# Designing a nanobody against the LLaBIII specificity domain

The target is a bacterial Type ISP restriction-modification enzyme LLaBIII C-terminal specificity domain-containing protein.

Target sequence: MLKIFLYFYPEEPDYNSNDTVETNQFYPKDILDYIYAVLHSPTYRETYKEFLKIDFPRVPYPNDQDTFWQLVNLGGELRHIHLLESPKVEKYITQYPIAGDNVVGKLKYENGKVFINETQYFDNVPQVAWEFYIGGYQPAQKWLKDRKDRTLGFEDILHYQKIIVALTETDRLMKEIDKIEIER

Starting nanobody, numbered sequentially along the chain: QVQLQESGGGLVQAGGSLRLSCTTSGFNARFSPMSWFRQAPGEEREFVGAIIGALEIEDYADSVKGRFTISRDNAKNTFYLQMNSLKTEDTAVYYCAKAYSRRGYRNAGRVDYWGQGTQVTVSS

In silico complex, binder last:
């Protein structure tokens, strides 16, 4: 099996330059995004779960250049969505249809609705987003729990809708990363 | 092997519409930025628009914003450019392009593979 060498260049290119560069050249952000994608692979995380407790993560060398760039591109998408910098988070998949005092009380999830009080709710919240874990906690639930007895402003409502997009897309992207054969 | 095949070019009157297609094979288009470029005689290739990655983020040159729309049909491995409200200055050879990195998809020097191009001519 012929293995393609990847060459690291420590200085980012001028992306406005007309210079042609080789597809086997990569830069600091590319390796960051590659690593970020690998660390989000459900298969990698399950395989190395116990051993990651005692050693620095070992990221496998990609099988070929195409695999490298696919993971770089997915890792970059993940990074931008986690920073809420992606345009995707502004394409809300939820609604907040009921006017009221916006005071957070007892939370309930039912049939895609996240009730923040007796009458008001976020609608079309995917269950995968509501139940999504980062470490030991669930961001979609904790963000609201931390605001109990507070009034959500307009910006808080938009921010929560962005969080739901980010969690929904993170779940989907992690499954896409697992479709890519990272190592043999 | 990577292959890009454009179609749908032709002659159209100003104000009209045209849809270009790019059929792809030999790579997974979902994970690569896919761009349209165009080249008028005597000019350099100019970025038109792109659809980027699994999130399908769209980006357009200012000159075509609001008039052109890019879409993708993953089941058909086909990448489209819908061109509306065409102007005579849109006359060019249009190229489908695969970039290898999402950071350079606007730059012709970052294009991995080019299609053969399809001519679009907008008459007054």
């Amino acid at each position: 099996m012929l293995k393609i060498f990847l060459y690291f260049y420590p200085e980012e290119p001028d992306y406005n330059s007309n210079d042609t560069v080789e597809t086997n050249q990569f830069y600091p952000k590319d390796i960051l995004d590659y690593i970020y994608a690998v660390l989000h692979s459900p298969t990698y995380r399950e395989t190395y779960k116990e051993f990651l407790k005692i050693d620095f993560p070992r990221v496998p060398y990609p099988n070929d250049q195409d695999t490298f760039w696919q993971l770089v591109n997915l890792g970059g998408e993940l990074r931008h969505i986690h920073l809420l910098e992606s345009p995707k988070v502004e394409k809300y998949i939820t609604q907040y249809p009921i006017a009221g005092d916006n005071v957070v009380g007892k939370l309930k999830y039912e049939n895609g609705k996240v009730f923040i009080n007796e009458t008001q709710y976020f609608d079309n919240v995917p269950q995968v987003a509501w139940e999504f874990y980062i470490g030991g906690y669930q961001p979609a639930q904790k963000w609201l729990k931390d605001r109990k007895d507070r009034t959500l402003g307009f910006e808080d409502i938009l921010h929560y809708q962005k969080i739901i997009v980010a969690l929904t897309e993170t779940d989907r992207l992690m499954k896409e990363i697992d479709k890519i054969e990272i190592e043999r | 092997q990577v292959q890009l095949q454009e179609s749908g070019g032709g002659l159209v009157q100003a104000g009209g519409s045209l849809r270009l297609s790019c059929t792809t094979s030999g790579f997974n288009a979902r994970f690569s930025p896919m761009s349209w470029f165009r080249q008028a005689p005597g000019e350099e290739r100019e970025f038109v628009g792109a659809i980027i990655g699994a999130l399908e983020i769209e980006d357009y040159a200012d000159s075509v914003k609001g008039r052109f729309t890019i879409s993708r049909d993953n089941a058909k491995n086909t990448f489209y450019l819908q061109m509306n409200s065409l102007k005579t200055e849109d006359t060019a050879v249009y190229y489908c392009a695969k970039a290898y990195s999402r950071r350079g998809y606007r730059n012709a020097g970052r294009v991995d593979y080019w299609g053969q191009g399809t001519q679009v001519t907008v008459s007054s």

Every structure and effect on binding here is a prediction model's presumably reasonable guess, and none has been measured.

## The outer contacts and CDR1

Step 1. Binder Ile57 rests on target Pro87 and Lys88, while binder Arg110 lies against target Pro13 and Val21 and hydrogen-bonds to the Asp19 backbone. Can I change isoleucine 57 to glycine and arginine 110 to tryptophan without losing binding?

Prediction: No, binding likely drops sharply. The model cannot place the variant reliably. Glycine removes a packing side chain and tryptophan replaces a flexible, charged one, so either could be responsible. The starting design remains the template, the best design so far, on which each step builds.

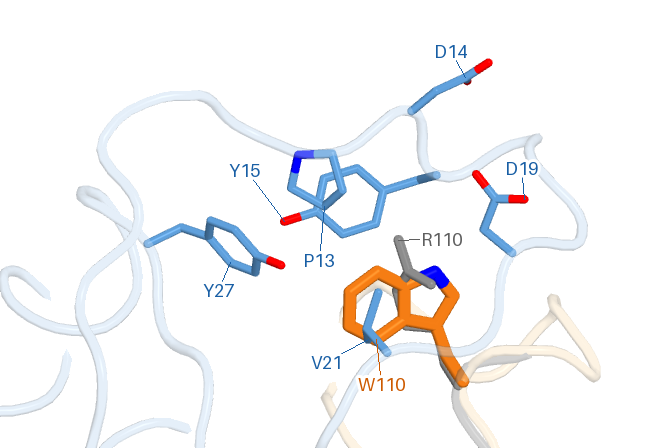
Arginine 110 to tryptophan on the template's pose near target Pro13, Asp19 and Val21, with the old side chain gray, the new one orange and target residues blue. Throughout, dashed lines are the polar contacts of just the one model drawn; the discussion ignores those that don't recur across predictions.

Step 2. Binder Ser32 and Pro33 only graze target Asn73. What effect do serine 32 to leucine and proline 33 to tyrosine have on binding?

Prediction: None. Leu32 now meets target Trp69 and Gln70, and Tyr33 leans on Asn73, but the binder's CDR2 loses its backbone hydrogen bonds to target Glu77. Gains and losses may roughly cancel, and neither edit is kept.

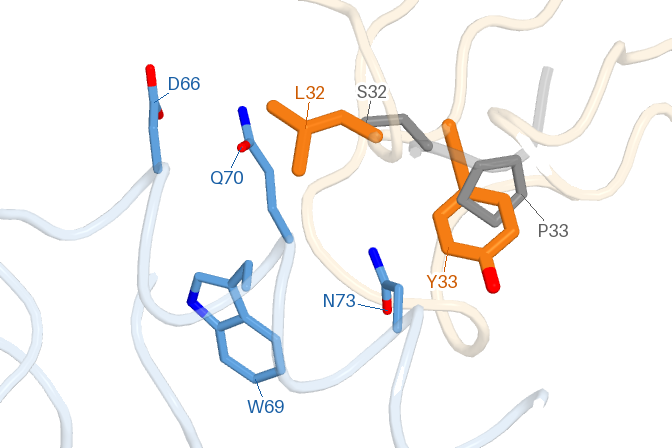
Serine 32 to leucine and proline 33 to tyrosine, beside target Trp69, Gln70 and Asn73.

Step 3. Binder Phe31 sits among target Gln70, Leu74, Glu176 and Ile180, and binder Ile57 covers target Pro87 and Lys88. Where does the variant with phenylalanine 31 to tyrosine and isoleucine 57 to threonine land relative to the template?

Prediction: On par. Tyr31 preserves the ring's contacts and adds a hydrogen bond to target Glu176, while the smaller Thr57 lets go of Lys88, perhaps an even trade. The template stays.

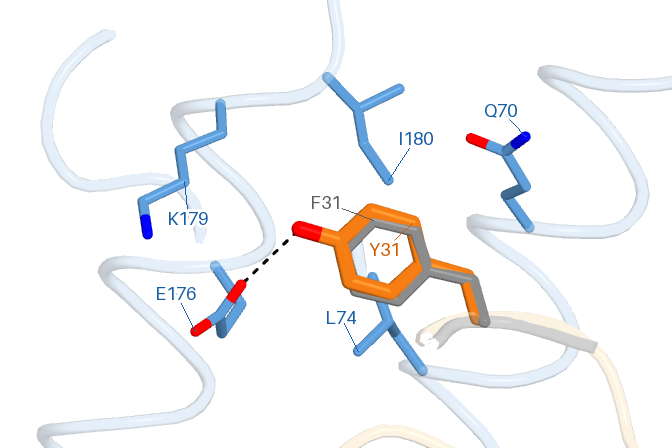
Phenylalanine 31 to tyrosine, among target Gln70, Leu74, Glu176 and Ile180.

## The target's helical face

Step 4. Binder Pro33 brushes target Asn73. Binder Tyr100 lies against target Thr23 and Trp69, with a backbone hydrogen bond to Asn73. Gain, loss or no change from proline 33 to histidine and tyrosine 100 to histidine?

Prediction: A large loss. With no dependable pose, contacts cannot explain it. Histidine may fit poorly at one or both positions, and both edits are dropped.

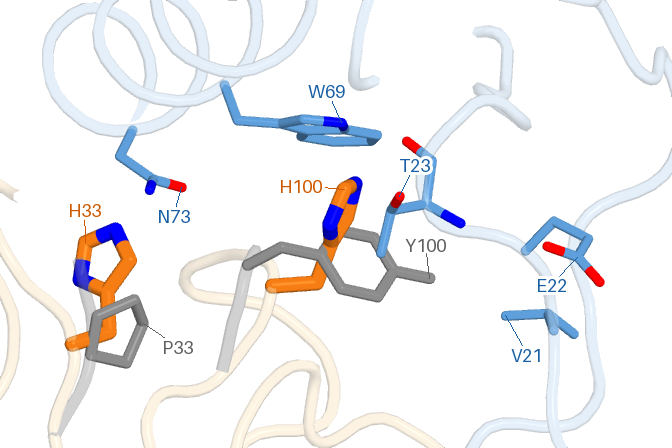
Proline 33 and tyrosine 100 to histidine, on the template's pose near target Thr23, Trp69 and Asn73.

Step 5. Binder Leu55 nestles among target Glu77, Ile81, Lys88, Glu169 and Leu173, and binder Tyr100 touches target Thr23 and Trp69. How is binding affected by leucine 55 to methionine and tyrosine 100 to isoleucine?

Prediction: Very negatively. No convincing complex forms, and the template stands. Both replacements are hydrophobic, which suggests that shape also matters in at least one of these places.

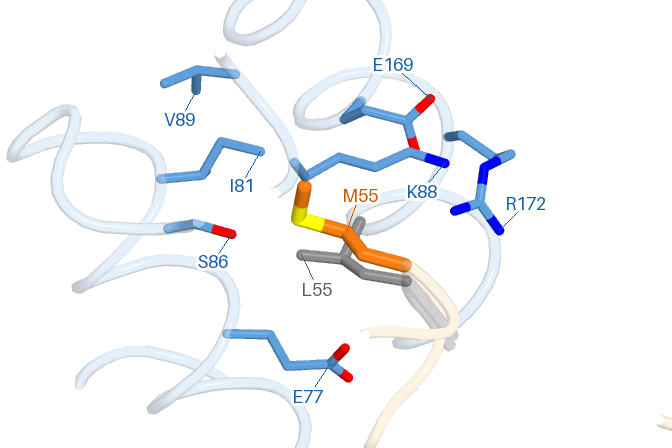
Leucine 55 to methionine, on the template's pose near target Glu77, Ile81 and Glu169.

Step 6. Binder Leu55 occupies the patch around target Ile81 and Leu173. Binder Arg102 contacts target Asn73 and Gly76, near the similarly charged Arg79. What do leucine 55 to phenylalanine and arginine 102 to histidine do to affinity?

Prediction: They lower it greatly. The nanobody's placement becomes uncertain. Two rigid rings may fit badly where leucine and arginine adapt, despite any relief of charge repulsion. Neither is kept.

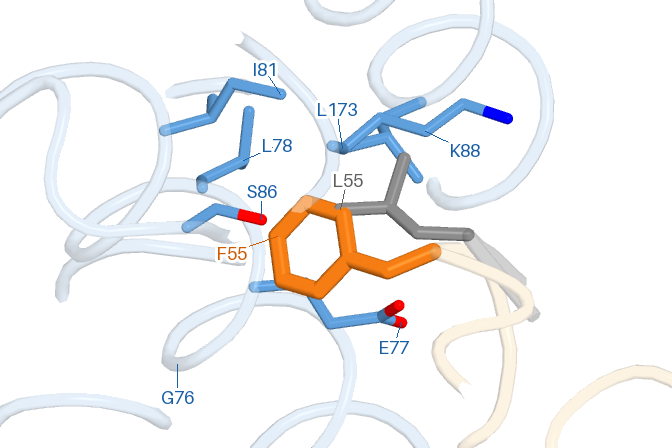
Leucine 55 to phenylalanine, on the template's pose near target Glu77, Ile81 and Leu173.

## CDR3 and the target's N-terminal loop

Step 7. Binder Asn107 hydrogen-bonds to the target backbone at Tyr15 and Ser17, as binder Arg110 does at Asp19. Can I order asparagine 107 to tyrosine with arginine 110 to tyrosine without worrying about binding?

Prediction: No, binding likely falls steeply. The model finds no trustworthy arrangement. Bulky rings probably cannot reproduce those bonds to the loop's backbone, and the template is unchanged.

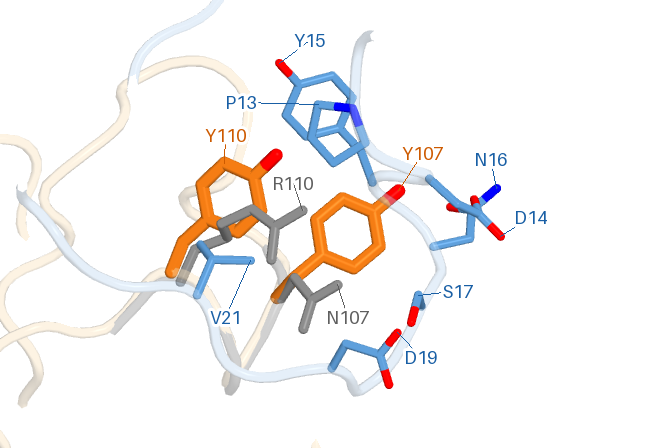
Asparagine 107 and arginine 110 to tyrosine, on the template's pose near target Tyr15, Ser17 and Asp19.

Step 8. Binder Arg103 forms salt bridges with target Glu12 and Asp30, and both rests against and hydrogen-bonds to Tyr15, which binder Gly104 skims. What verdict describes the effect on binding of arginine 103 to glutamate and glycine 104 to proline?

Prediction: Decline. It is a large one, leaving no reliable pose. Glutamate would face two acidic residues, and proline may distort the binder's loop. Both edits are discarded.

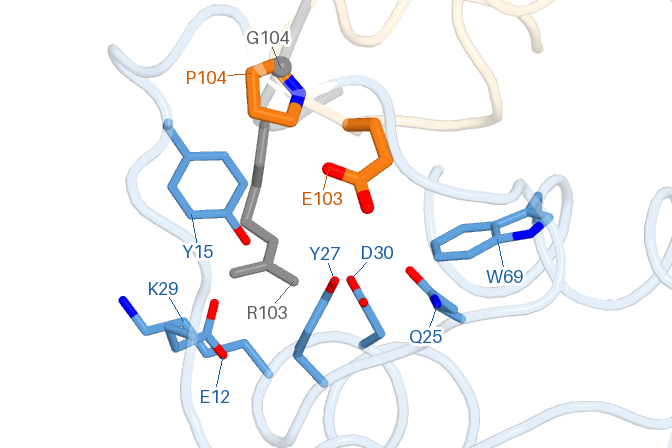
Arginine 103 to glutamate and glycine 104 to proline, on the template's pose near target Glu12, Tyr15 and Asp30.

## Across the helices and the loop

Step 9. Binder Phe31 lies against target Gln70, Leu74, Glu176 and Ile180, while binder Ser32 hardly reaches target Asn73. Where do phenylalanine 31 to tyrosine and serine 32 to tyrosine put the design relative to the template?

Prediction: Above it. Tyr31 again hydrogen-bonds to target Glu176. Tyr32 rests on target Gln70 and bonds to both the side chain and backbone of Asp66, although binder Arg110 loses its bond to target Asp19. Tyrosine plausibly suits this surface because its ring covers the helix while its hydroxyl reaches an acid. Step 3 hints that Tyr32 matters, but neither edit is tested alone. Both enter the template.

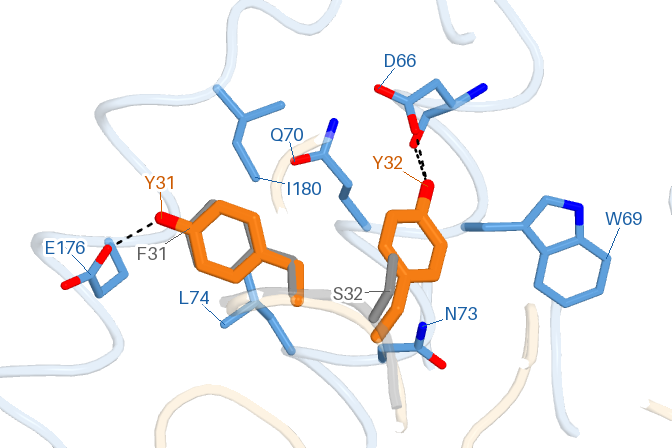
Phenylalanine 31 and serine 32 to tyrosine, beside target Asp66, Gln70 and Glu176.

Step 10. Binder Arg103 pairs with target Glu12 and Asp30, and binder Arg110 now lies on target Pro13, Tyr15 and Val21. Gain, loss or no change from arginine 103 to tryptophan and arginine 110 to methionine?

Prediction: A heavy loss. The variant has no settled position and is set aside. Removing two positive charges probably costs more beside this acidic loop than hydrophobic contact can repay.

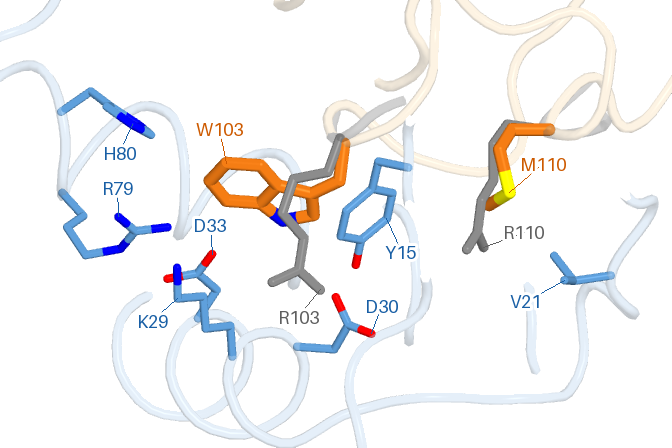
Arginine 103 to tryptophan and arginine 110 to methionine, on the template's pose near target Tyr15, Val21 and Asp30.

Step 11. Binder Pro33 has only glancing contact with target Asn73, and binder Asn107 holds the backbone of target Tyr15 and Ser17. How is binding affected by proline 33 to phenylalanine and asparagine 107 to aspartate?

Prediction: Negatively. Phe33 settles against target Asn73, but Asp107 makes no lasting contact, and binder Arg102 loses its backbone bond to Asn73. Aspartate lacks asparagine's hydrogen-bond donor and brings negative charge to an acidic loop, which may contribute. The template stays.

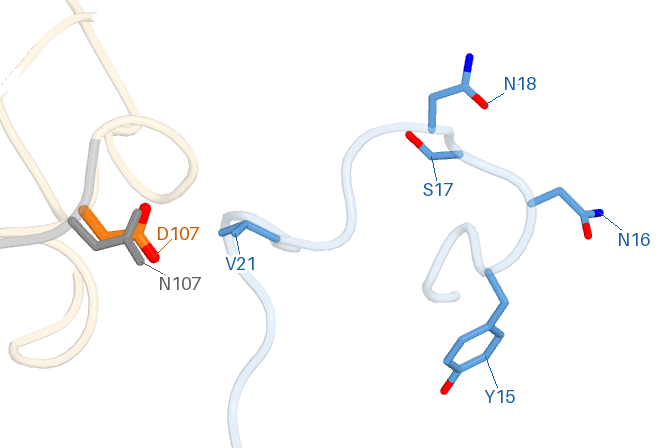
Asparagine 107 to aspartate, near target Tyr15, Asn16 and Ser17.

Step 12. Binder Leu55 touches target Glu77, Ile81, Glu169 and Leu173, and binder Ser101 touches target Trp69. What do leucine 55 to aspartate and serine 101 to histidine do to affinity?

Prediction: They lower it greatly. His101 keeps the Trp69 contact and bonds to the target's Thr23 backbone. Asp55 bonds to target His80, but gives up most of leucine's packing and sits near the negative Glu77. Repulsion and lost hydrophobic contact likely outweigh the new bonds, and neither edit is kept.

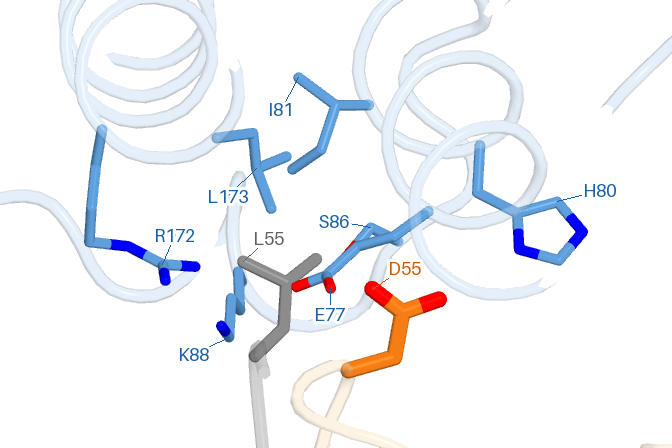
Leucine 55 to aspartate, near target Glu77, His80, Ile81 and Leu173.

Step 13. Binder Tyr31 covers target Leu74 and Ile180 and bonds to Glu176, while the backbone of binder Ala54 bonds to target Glu77 and Arg172. Can I change tyrosine 31 to arginine and alanine 54 to aspartate without losing binding?

Prediction: No, expect a steep drop. No credible pose emerges. Both edits put charge against a partly hydrophobic surface, and Asp54 may also repel target Glu77. The template stands.

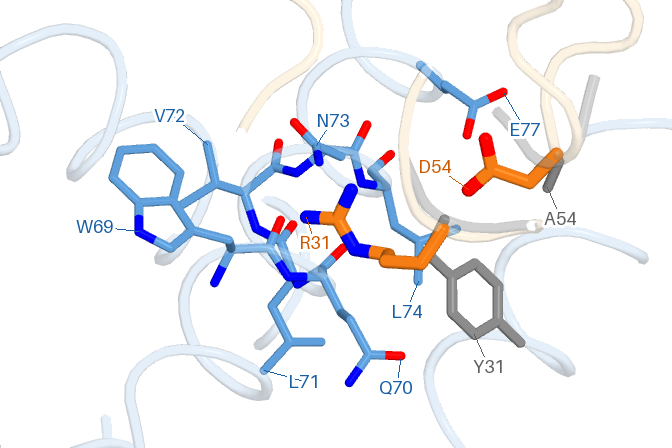
Tyrosine 31 to arginine and alanine 54 to aspartate, on the template's pose near target Gln70, Leu74 and Glu77.

Step 14. Binder Tyr31 fits among target Gln70, Leu74, Glu176 and Ile180, and binder Arg102 runs along target Asn73 and Gly76. What follows for binding from tyrosine 31 to tryptophan and arginine 102 to lysine?

Prediction: Decline. Trp31 retains most contacts and reaches target Lys179, but neighboring Tyr32 loses both bonds to target Asp66. Lys102 no longer touches target Gly76. The larger ring may nudge CDR1 out of position, though the edits cannot be separated. Both are dropped.

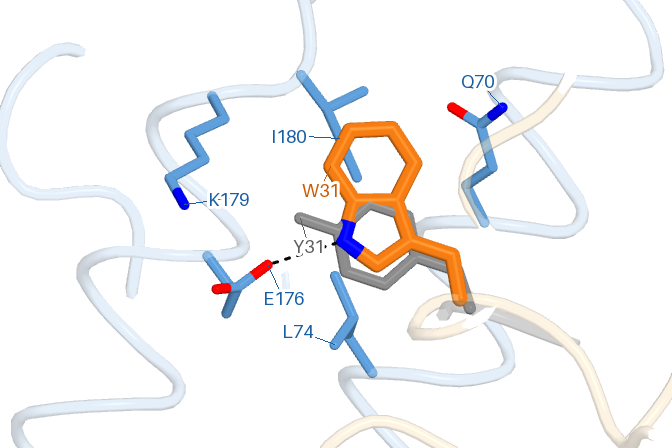
Tyrosine 31 to tryptophan, among target Leu74, Glu176, Lys179 and Ile180.

Step 15. Binder Arg103 bridges target Glu12 and Asp30, and binder Arg110 spans target Pro13, Tyr15 and Val21. Where does the variant with arginine 103 to threonine and arginine 110 to asparagine land relative to the template?

Prediction: Far below it. The model cannot position it with confidence, and the template stays. Small polar residues fail here as the hydrophobic pair does, suggesting that the loop needs arginine's charge and reach at one or both positions.

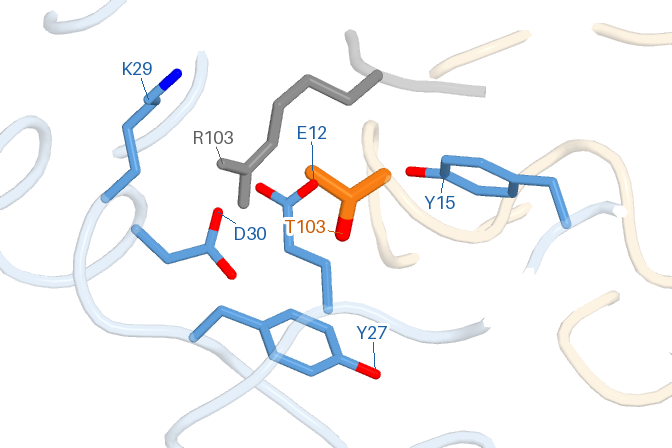
Arginine 103 to threonine, near target Glu12, Tyr15 and Asp30.

Step 16. Binder Tyr100 contacts target Thr23 and Trp69, while binder Asp112 just grazes Thr23. Gain, loss or no change from tyrosine 100 to arginine and aspartate 112 to asparagine?

Prediction: No real change. Arg100 still lies on target Trp69 and keeps the backbone bond to Asn73, while Asn112 has no stable partner. Arginine's long chain may stand in for the ring. Binder Arg102 loses its own backbone bond to Asn73, so that loss alone probably does not explain step 11. Neither edit is adopted.

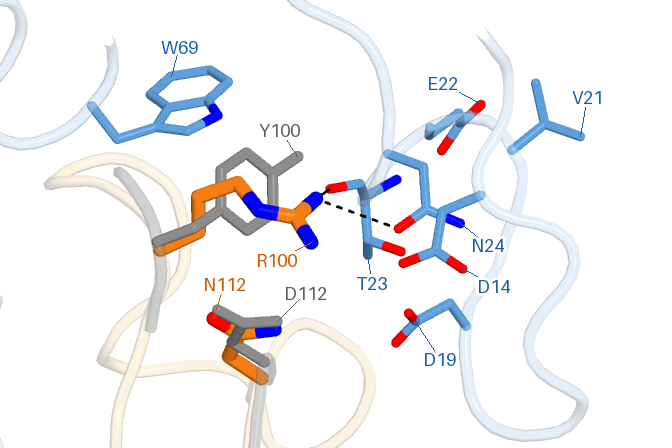
Tyrosine 100 to arginine and aspartate 112 to asparagine, near target Thr23 and Trp69.

## CDR1 and CDR2 on the helices

Step 17. Binder Tyr32 engages target Asp66 and Gln70, and binder Leu55 sits against target Glu77, Ile81, Glu169 and Leu173. How is binding affected by tyrosine 32 to glutamate and leucine 55 to lysine?

Prediction: Very negatively. The complex becomes uncertain, and the edits are discarded. Glu32 may repel target Asp66, and lysine may suit leucine's hydrophobic patch poorly despite the acids nearby.

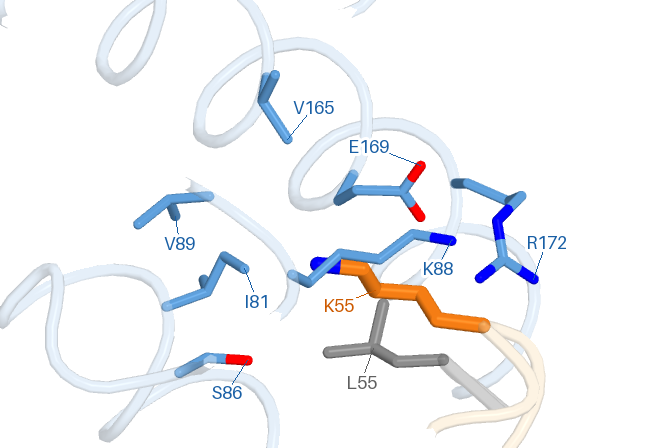
Leucine 55 to lysine, on the template's pose near target Ile81, Lys88 and Glu169.

Step 18. Binder Arg30 forms a salt bridge with target Glu176, and binder Ala54 bonds through its backbone to target Glu77 and Arg172. What do arginine 30 to lysine and alanine 54 to valine do to affinity?

Prediction: They raise it. Lys30 preserves the salt bridge, though it lies near the positive target Lys179. Val54 keeps both backbone bonds and adds contact with target Leu74, Leu173 and Glu176, and binder Arg110 regains its bond to target Asp19. Valine plausibly fills hydrophobic space that alanine leaves empty, but the credit belongs to the pair. Both are kept.

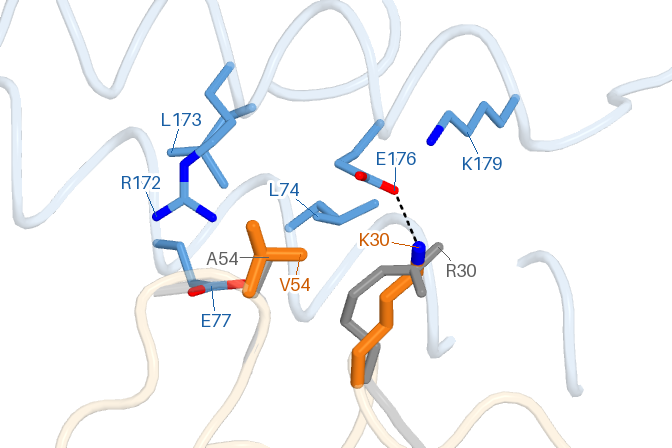
Arginine 30 to lysine and alanine 54 to valine, beside target Leu74, Leu173 and Glu176.

## The whole interface

The best design carries arginine 30 to lysine, phenylalanine 31 to tyrosine, serine 32 to tyrosine and alanine 54 to valine. Its interface is modelled confidently, and it is predicted to bind far better than the start.

Final sequence: QVQLQESGGGLVQAGGSLRLSCTTSGFNAKYYPMSWFRQAPGEEREFVGAIIGVLEIEDYADSVKGRFTISRDNAKNTFYLQMNSLKTEDTAVYYCAKAYSRRGYRNAGRVDYWGQGTQVTVSS

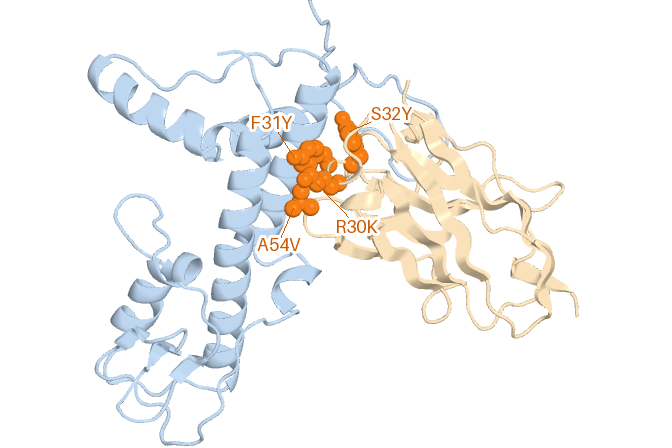
The final complex, with the target pale blue, the binder pale orange and side chains that differ from the start as orange spheres.

On the target's helices, the predictions favor adding packing while preserving hydrogen bonds. That means binder tyrosines at 31 and 32 reaching target Glu176 and Asp66, a positive residue at binder position 30, a compact hydrophobic valine at 54 and leucine at 55. Binder position 100 appears to accept tyrosine or arginine against target Trp69.

At the target's acidic loop, they favor binder Arg103 for salt bridges, with binder Asn107 and Arg110 donating hydrogen bonds to the target backbone.

They argue against acidic residues at binder positions 32, 54, 55, 103 and 107, against tryptophan or arginine at 31, and against replacing Leu55, Arg102, Arg103 or Arg110. Because every edit is tried with a partner, these warnings are firmest where they recur, at 55, 103 and 110.